Engineer: The starting design is a nanobody against a glycine cleavage system H protein from Planctomycetota.

Target: MLPQNFYYTKDHEWAAIDGDIATIGITDYAQHSLGEITYIELPSAKKHLKAHDILAVVESSKAASDVYSPLAGTVFAVNDELSSRPELMNNDCYNDGWICKIKISSPAEVKNLMTAAQYEAYLKKI

Nanobody: QVQLVESGGGLVQAGGSLTLSCVASGRTDDLANVGWFRQAPGKEREFVAAINLDFDYTNYADSVKGRFTISRDDAKNTVYLQMNSLKPEETAVYYCAATNRATDMTKGKFYDYWGQGTQVTVSS

Predicted starting complex, target first:
């Protein structure tokens, strides 16, 4: 079930926004498509991102995939649990499977993201 | 090397308030997170509150939200925990902890530096 208050991208990332902070992860659709996730290359703290910059690389038994930032911002926290427990992205992708938190630098960009309803409609077309 | 010294603990009646202080010394310019943890007798150490020093982002355990406030004074290299409306079950040793890592601030295993602790006792 998609979290109703998150924002989504066509590349299957989510953003949970609280004030000027966004928490970012991959959707249930993405983790199913990847299969068993075995490794993630987490972003560096204080990295500056533009919207659609690569913020992480996720590796599974089947493939490697880039994770793109939904929004411009600066990384201020990363989920170091994923270094030893990358399967959290499979088992709990919307909660404990979060990847990083950014301080949003361009709040107007939120209007370019999909709501849960829009993302659900998008998933039916692909 | 970073040293952390807590102070401000003591005995207080239920409903009362205390302010804990954590003074940091040594190589403090790279610290990312400073947090407070507590351990009651016979229980596991638990997260109370933390602050990210680069972004002033704060996080609180659900059990203390609205009653506890974490703050900082950079000129004194000090982080404070204001504890209001204290409950008897909050009797514990309170520890200050710090790390250079910008990581999950709620997990004690990610903290590299720990103080000796200060006792807080909340009487009925």
């Amino acid at each position: 079930m998609l979290p109703q208050n998150f924002y989504y991208t066509k590349d299957h990332e989510w953003a949970a926004i609280d004030g000027d902070i966004a928490t970012i992860g991959i959707t249930d659709y993405a983790q199913h498509s990847l299969g068993e996730i075995t490794y993630i290359e987490l972003p560096s703290a204080k990295k500056h991102l533009k919207a659609h910059d690569i913020l992480a690389v996720v590796e599974s038994s089947k493939a490697a995939s880039d994770v793109y930032s939904p929004l411009a911002g600066t990384v201020f926290a990363v989920n170091d649990e994923l270094s030893s427990r990358p399967e959290l992205m499979n088992n709990d992708c919307y909660n404990d499977g979060w990847i990083c938190k950014i301080k949003i630098s361009s709040p107007a960009e939120v209007k370019n993201l999909m709501t849960a309803a829009q993302y659900e409609a998008y998933l039916k077309k692909i | 090397q970073v040293q952390l010294v807590e102070s401000g603990g003591g005995l207080v009646q239920a409903g009362g308030s205390l302010t804990l202080s954590c003074v940091a010394s040594g190589r403090t310019d790279d610290l990312a997170n400073v947090g407070w943890f507590r351990q009651a007798p016979g229980k596991e150490r638990e997260f109370v509150a933390a602050i990210n020093l680069d972004f002033d982002y704060t996080n609180y355990a659900d059990s203390v939200k609205g009653r506890f406030t974490i703050s900082r004074d950079d000129a004194k290299n000090t982080v404070y925990l204001q504890m209001n409306s204290l409950k008897p079950e909050e009797t514990a040793v309170y520890y200050c902890a710090a790390t250079n890592r910008a990581t999950d601030m709620t997990k004690g295993k990610f903290y590299d530096y720990w103080g000796q602790g200060t006792q807080v006792t909340v009487s009925s």

How does it sit?

Analyst: All structures and binding effects here are computed, not measured. Numbering is sequential along each chain, not by antibody convention.

In the nanobody's CDR2, Asp54 forms a salt bridge with target Lys46, Phe55 rests against Thr74, Phe76 and Lys103, and Tyr57 against Ile21 and Phe76. In CDR3, Ala102 makes a backbone-to-backbone hydrogen bond with target Val78, Thr103 hydrogen-bonds to the Val78 backbone and to Asp80, and Asp104 lies against Trp98. On a target helix, Glu81 pairs with nanobody Lys109 and Asp80 meets nanobody Phe110.

Engineer: With that as the reference, and all mutations in the nanobody, which way does predicted affinity move with p.Phe55Tyr?

Analyst: Downward. The candidate has no reliable pose, so its new contacts are unknown. The added hydroxyl may be costly to bury against target Phe76.

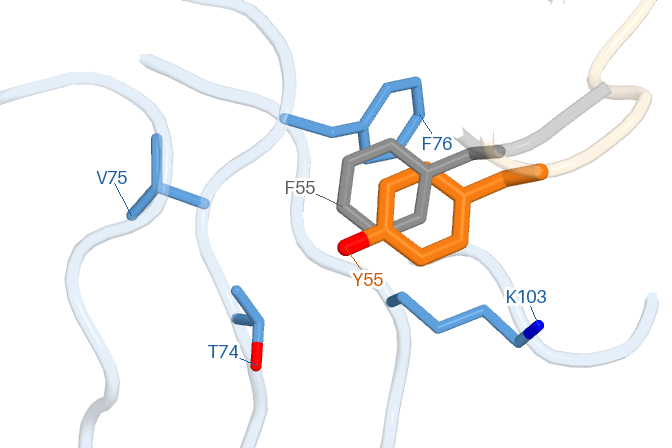
The site of p.Phe55Tyr near target Thr74, Phe76 and Lys103, with the old side chain gray, the new one orange and target residues blue. In every panel, a dashed line is a polar contact in that particular model; the discussion ignores those that don't recur across predictions.

Engineer: Would p.Leu53Val, p.Lys109His and p.Phe110Tyr together make the modelled binding worse or better?

Analyst: Much worse, and the pose is uncertain. Leu53 in CDR2 has no stable contact to lose. Histidine is shorter than lysine and mostly uncharged, a doubtful partner for target Glu81, while tyrosine adds a hydroxyl near Asp80. I can't divide the blame.

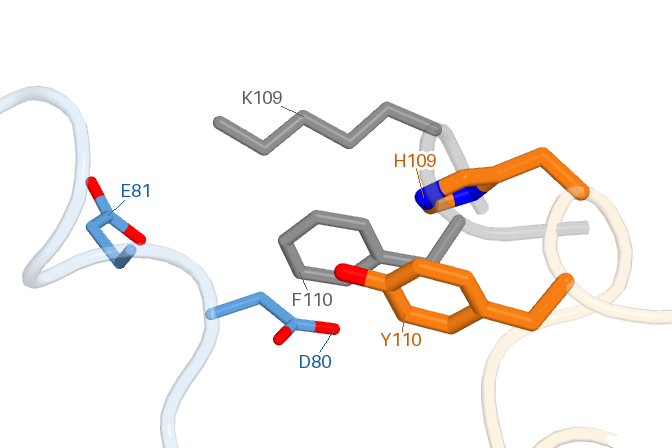
The sites of p.Phe110Tyr and p.Lys109His with target Asp80 and Glu81.

Engineer: What's the binding verdict on p.Lys109Arg alone?

Analyst: Unfavorable: weaker predicted binding. Arginine keeps the charge that pairs with target Glu81, yet no dependable pose emerges. Its broad, flat tip may fit less well than lysine's small amine.

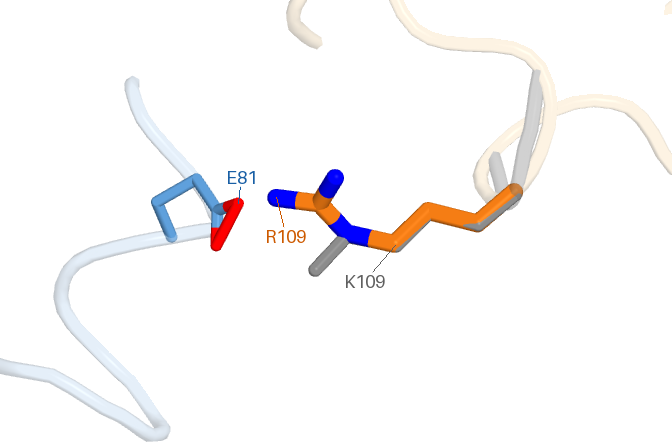
The p.Lys109Arg variant laid onto the reference pose, with target Glu81.

Engineer: Do p.Phe55Arg, p.Tyr57Leu and p.Phe110Leu confer improved recognition?

Analyst: No, predicted recognition worsens sharply, and the placement is unclear. The candidate removes aromatic rings from both loops and could put a positive charge beside target Lys103. Any of these changes might contribute.

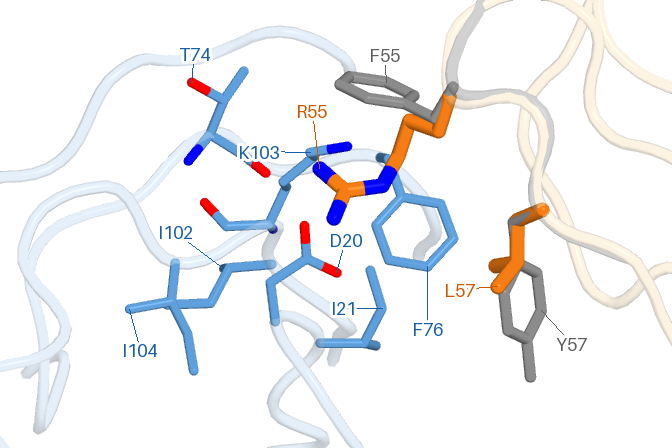
The p.Phe55Arg and p.Tyr57Leu sites laid onto the reference pose, with target Ile21, Thr74, Phe76 and Lys103.

Engineer: What's the verdict on p.Phe55Trp?

Analyst: Unfavorable, with weaker computed binding and no trustworthy pose. Tryptophan, like tyrosine, is larger than phenylalanine, so room beside target Thr74, Phe76 and Lys103 may be limited.

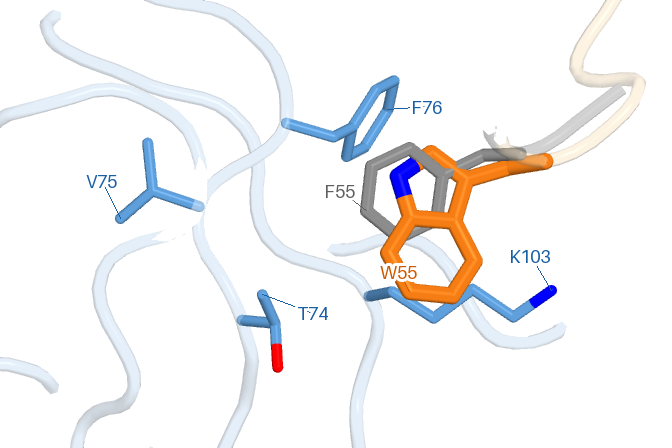
The site of p.Phe55Trp with target Thr74, Phe76 and Lys103.

Engineer: Do p.Asn52Tyr, p.Phe55Leu and p.Thr103Leu reduce binding?

Analyst: Yes, the predicted drop is large, and the pose is unresolved. Tyrosine adds bulk where Asn52 only grazes target Phe76, and leucine lacks the hydroxyl that Thr103 offers to Val78 and Asp80. With those changes alongside, leucine at 55 can't be judged.

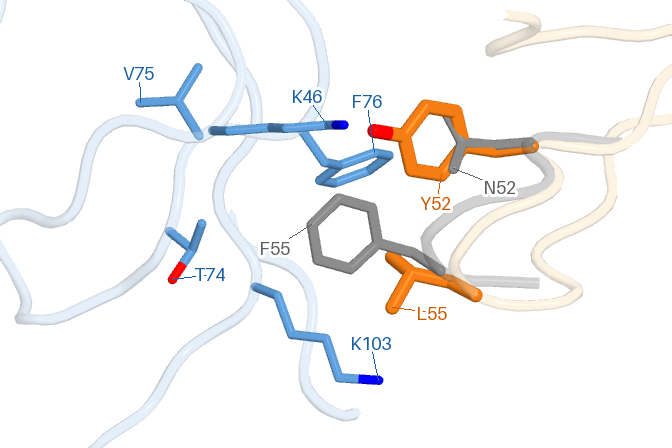
The p.Phe55Leu and p.Asn52Tyr sites laid onto the reference pose, with target Lys46, Thr74, Phe76 and Lys103.

Engineer: Where does affinity go with p.Asn52Ala, p.Phe55Asn and p.Tyr57Asn?

Analyst: Steeply downward in the prediction, with no settled pose. Alanine trims a marginal contact, and small polar amides replace the rings covering target Ile21 and Phe76. Losing that hydrophobic cover is a plausible cause, though no mutation is isolated.

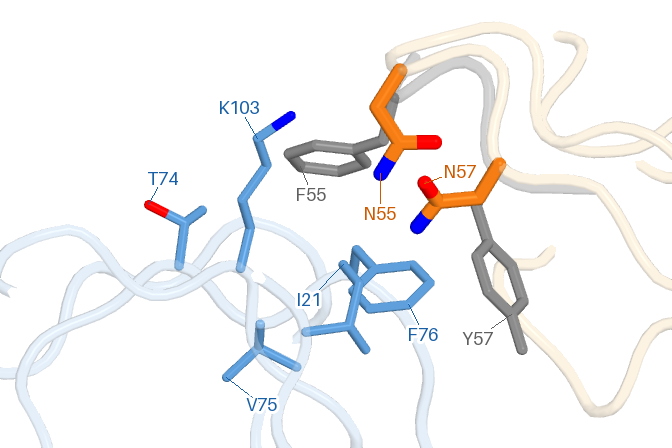
The p.Phe55Asn and p.Tyr57Asn sites laid onto the reference pose, with target Ile21, Thr74, Phe76 and Lys103.

Engineer: Hypothetically, would p.Asp54Gly make it a worse binder or a better one?

Analyst: Far worse, as modelled, and hard to place on the target. Glycine can't form the salt bridge with target Lys46, and it may also loosen CDR2.

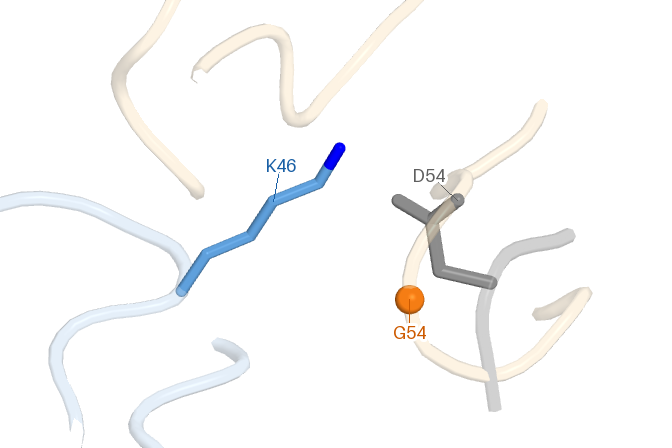
The site of p.Asp54Gly with target Lys46.

Engineer: What's the binding verdict on p.Asp104Tyr?

Analyst: Strongly unfavorable: much weaker predicted binding. A ring might seem a natural partner for target Trp98, but the candidate finds no convincing pose. Perhaps the site needs aspartate's small size or its charge.

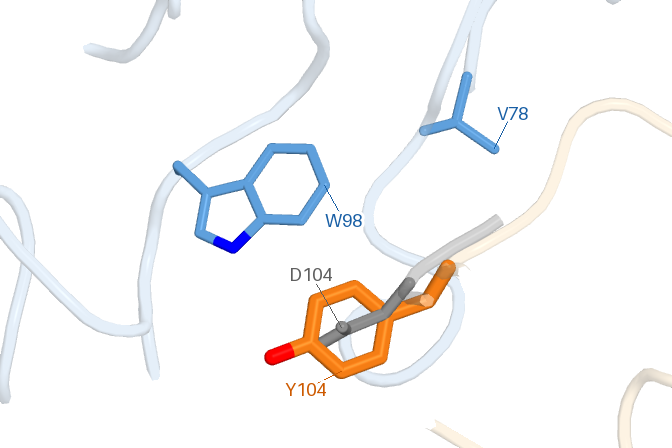
The site of p.Asp104Tyr with target Val78 and Trp98.

Engineer: Does p.Phe55Asp improve recognition?

Analyst: No, computed recognition worsens greatly, leaving the pose in doubt. Aspartate could in principle pair with target Lys103, but burying a charge against Phe76 probably costs more than that would return.

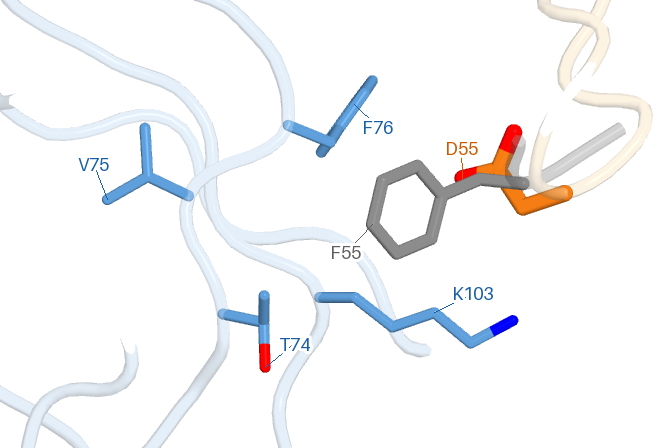
The p.Phe55Asp variant laid onto the reference pose, with target Thr74, Phe76 and Lys103.

Engineer: And the verdict on p.Phe55Ile?

Analyst: Favorable: predicted binding improves, and this becomes the reference. Isoleucine still sits against target Phe76 and Lys103 but gives up Thr74. The Asp54 salt bridge to Lys46 also goes, so its loss alone may not explain the glycine result. Lost contacts don't account for a gain, but a compact, branched hydrophobe may simply fit better than a ring.

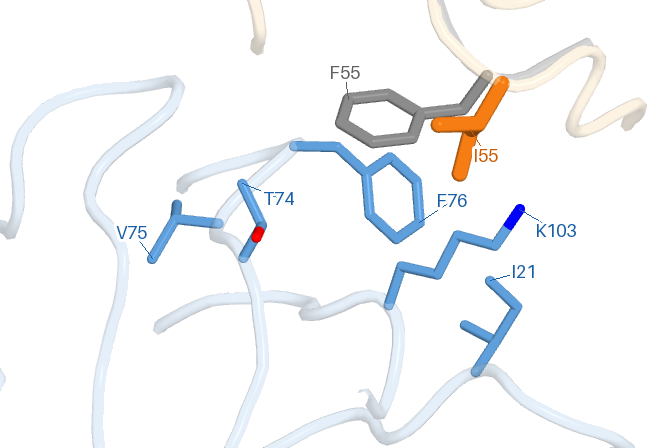
The site of p.Phe55Ile with target Ile21, Thr74, Phe76 and Lys103.

Engineer: On that reference, do p.Ile55Phe, p.Thr106Arg and p.Phe110Tyr reduce binding?

Analyst: Yes, heavily in the prediction, and no firm pose remains. The candidate restores the ring at 55, puts a long cation at a CDR3 position with no lasting target contact, and adds a hydroxyl to Phe110, which in the reference touches target Asp80 and Glu81. Their effects can't be separated.

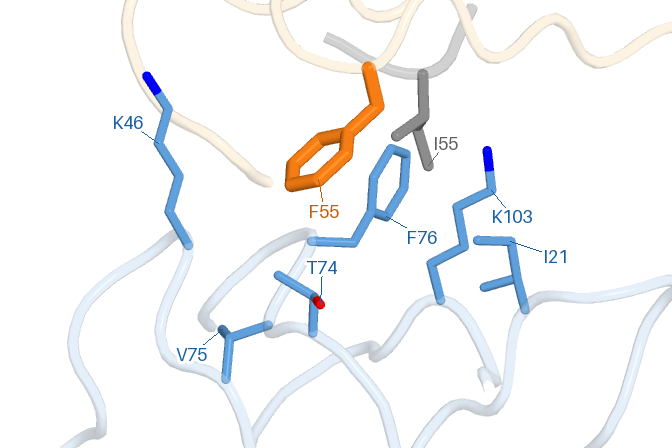
The site of p.Ile55Phe with target Lys46, Thr74, Phe76 and Lys103.

Engineer: Which direction does affinity take with p.Phe110Glu?

Analyst: A long way down, by prediction, with the pose undetermined. Glutamate removes the ring lying against target Asp80 and Glu81 and brings a negative charge that they would likely repel.

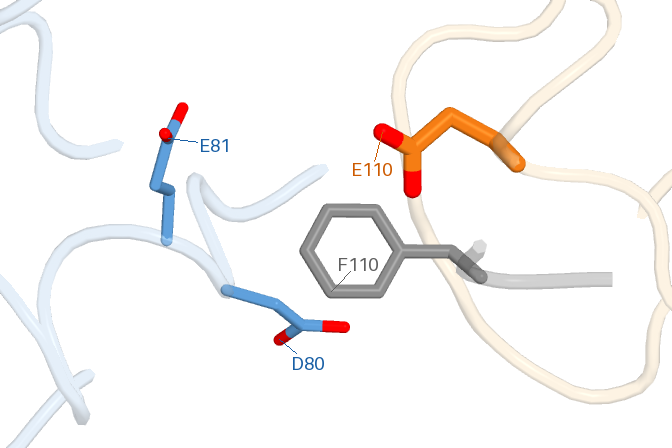
The site of p.Phe110Glu with target Asp80 and Glu81.

Engineer: Would p.Phe110Trp make the expected binding worse or better?

Analyst: Much better, and it is the new reference, keeping Ile55. Tryptophan lies against the same target residues, Asp80 and Glu81. I infer that its broader ring covers this part of the helix more fully without adding charge.

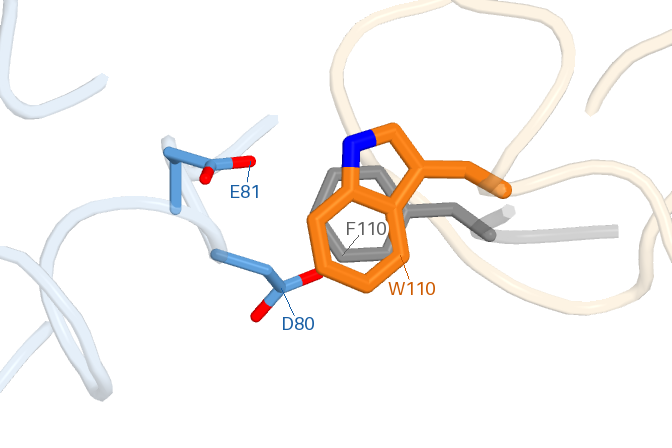
The site of p.Phe110Trp with target Asp80 and Glu81.

Engineer: What's the binding verdict on p.Asp104Asn?

Analyst: Unfavorable: far weaker modelled binding. The pose shifts, and where aspartate rests against target Trp98, asparagine only brushes Trp98 and Val78. The two are nearly the same size, so this and the tyrosine result suggest the carboxylate matters, though the contacts don't show why.

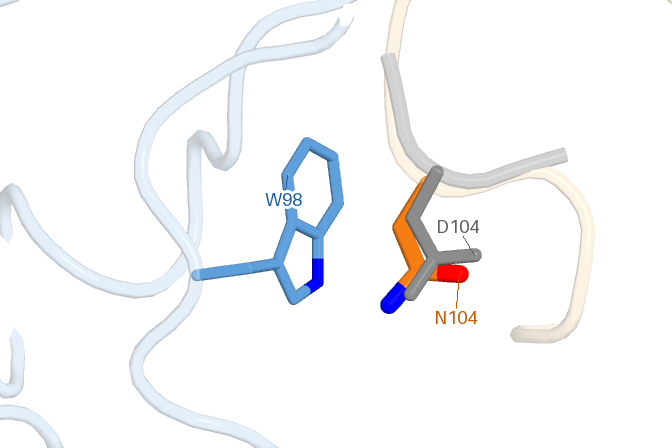
The site of p.Asp104Asn with target Trp98.

Engineer: Do p.Ala32Val, p.Leu53Val and p.Asp54Glu confer improved recognition?

Analyst: Yes, predicted recognition improves, and all three join the reference. Asp54 has only a faint contact with target Lys46 by now, whereas the longer Glu54 forms a salt bridge. Position 32 in CDR1 and position 53 have no consistent target contact before or after. The bridge is an attractive explanation, but the valines could help by shaping the loops.

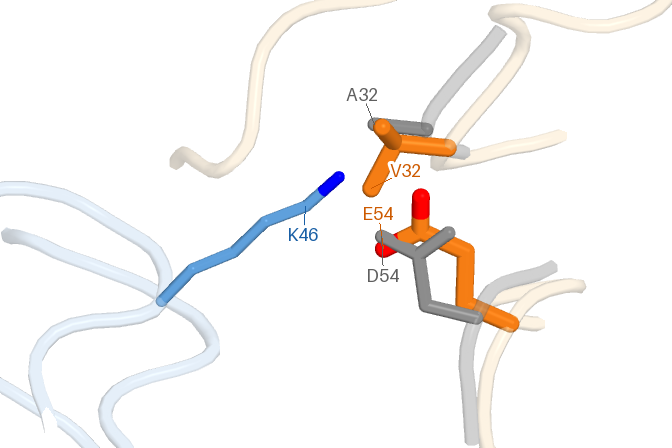
The sites of p.Asp54Glu and p.Ala32Val with target Lys46.

Engineer: What's the verdict on p.Ile55Phe by itself in this background?

Analyst: Unfavorable, with weaker predicted binding, so Ile55 stays. Phenylalanine regains target Thr74 while keeping Phe76 and Lys103. Again, fit seems to matter more here than touching extra residues.

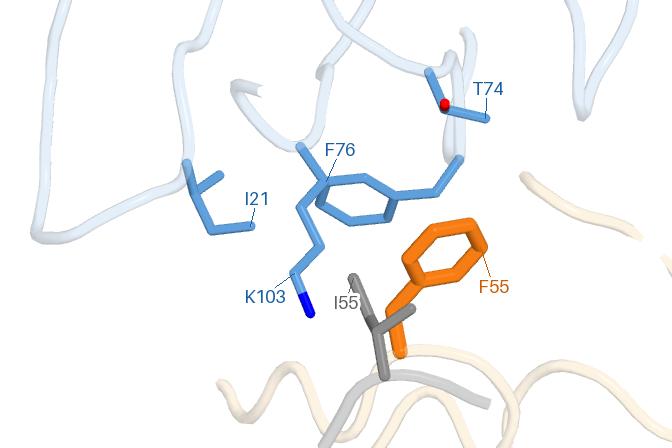
The site of p.Ile55Phe with target Ile21, Thr74, Phe76 and Lys103.

Engineer: Which design is best overall?

Analyst: The one carrying p.Ala32Val, p.Leu53Val, p.Asp54Glu, p.Phe55Ile and p.Phe110Trp. It is predicted to bind far better than the start, with a confidently modelled interface.

Final nanobody: QVQLVESGGGLVQAGGSLTLSCVASGRTDDLVNVGWFRQAPGKEREFVAAINVEIDYTNYADSVKGRFTISRDDAKNTVYLQMNSLKPEETAVYYCAATNRATDMTKGKWYDYWGQGTQVTVSS

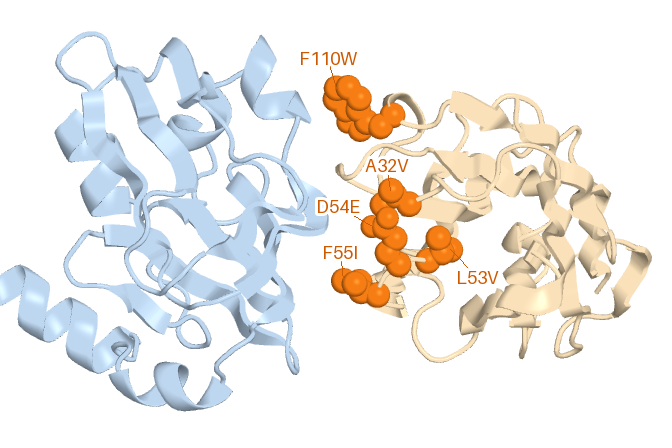
The final complex, with the target pale blue, the nanobody pale orange and side chains that differ from the start as orange spheres.

Engineer: So what does this target want from a binder?

Analyst: The predictions favor hydrophobic cover on its strands, with charged partners nearby. In CDR2, that means compact Ile55 against target Phe76 and Lys103, Tyr57 over Ile21 and Phe76, and an acid at 54, here glutamate, reaching Lys46.

In CDR3, they favor a large aromatic at 110, aspartate at 104 against target Trp98, and lysine at 109 for Glu81. In the final model, target Asp80 lies against Trp110, forms a salt bridge with Arg101 and hydrogen-bonds with Thr103, while Ala102 keeps its backbone bond to Val78. Arg101, Ala102, Thr103 and Tyr57 are never changed alone, so their roles rest on the modelled contacts.

The predictions argue against aromatic rings or aspartate at 55, glycine at 54, asparagine or tyrosine at 104, arginine at 109, and a negative charge at 110 facing the acidic helix.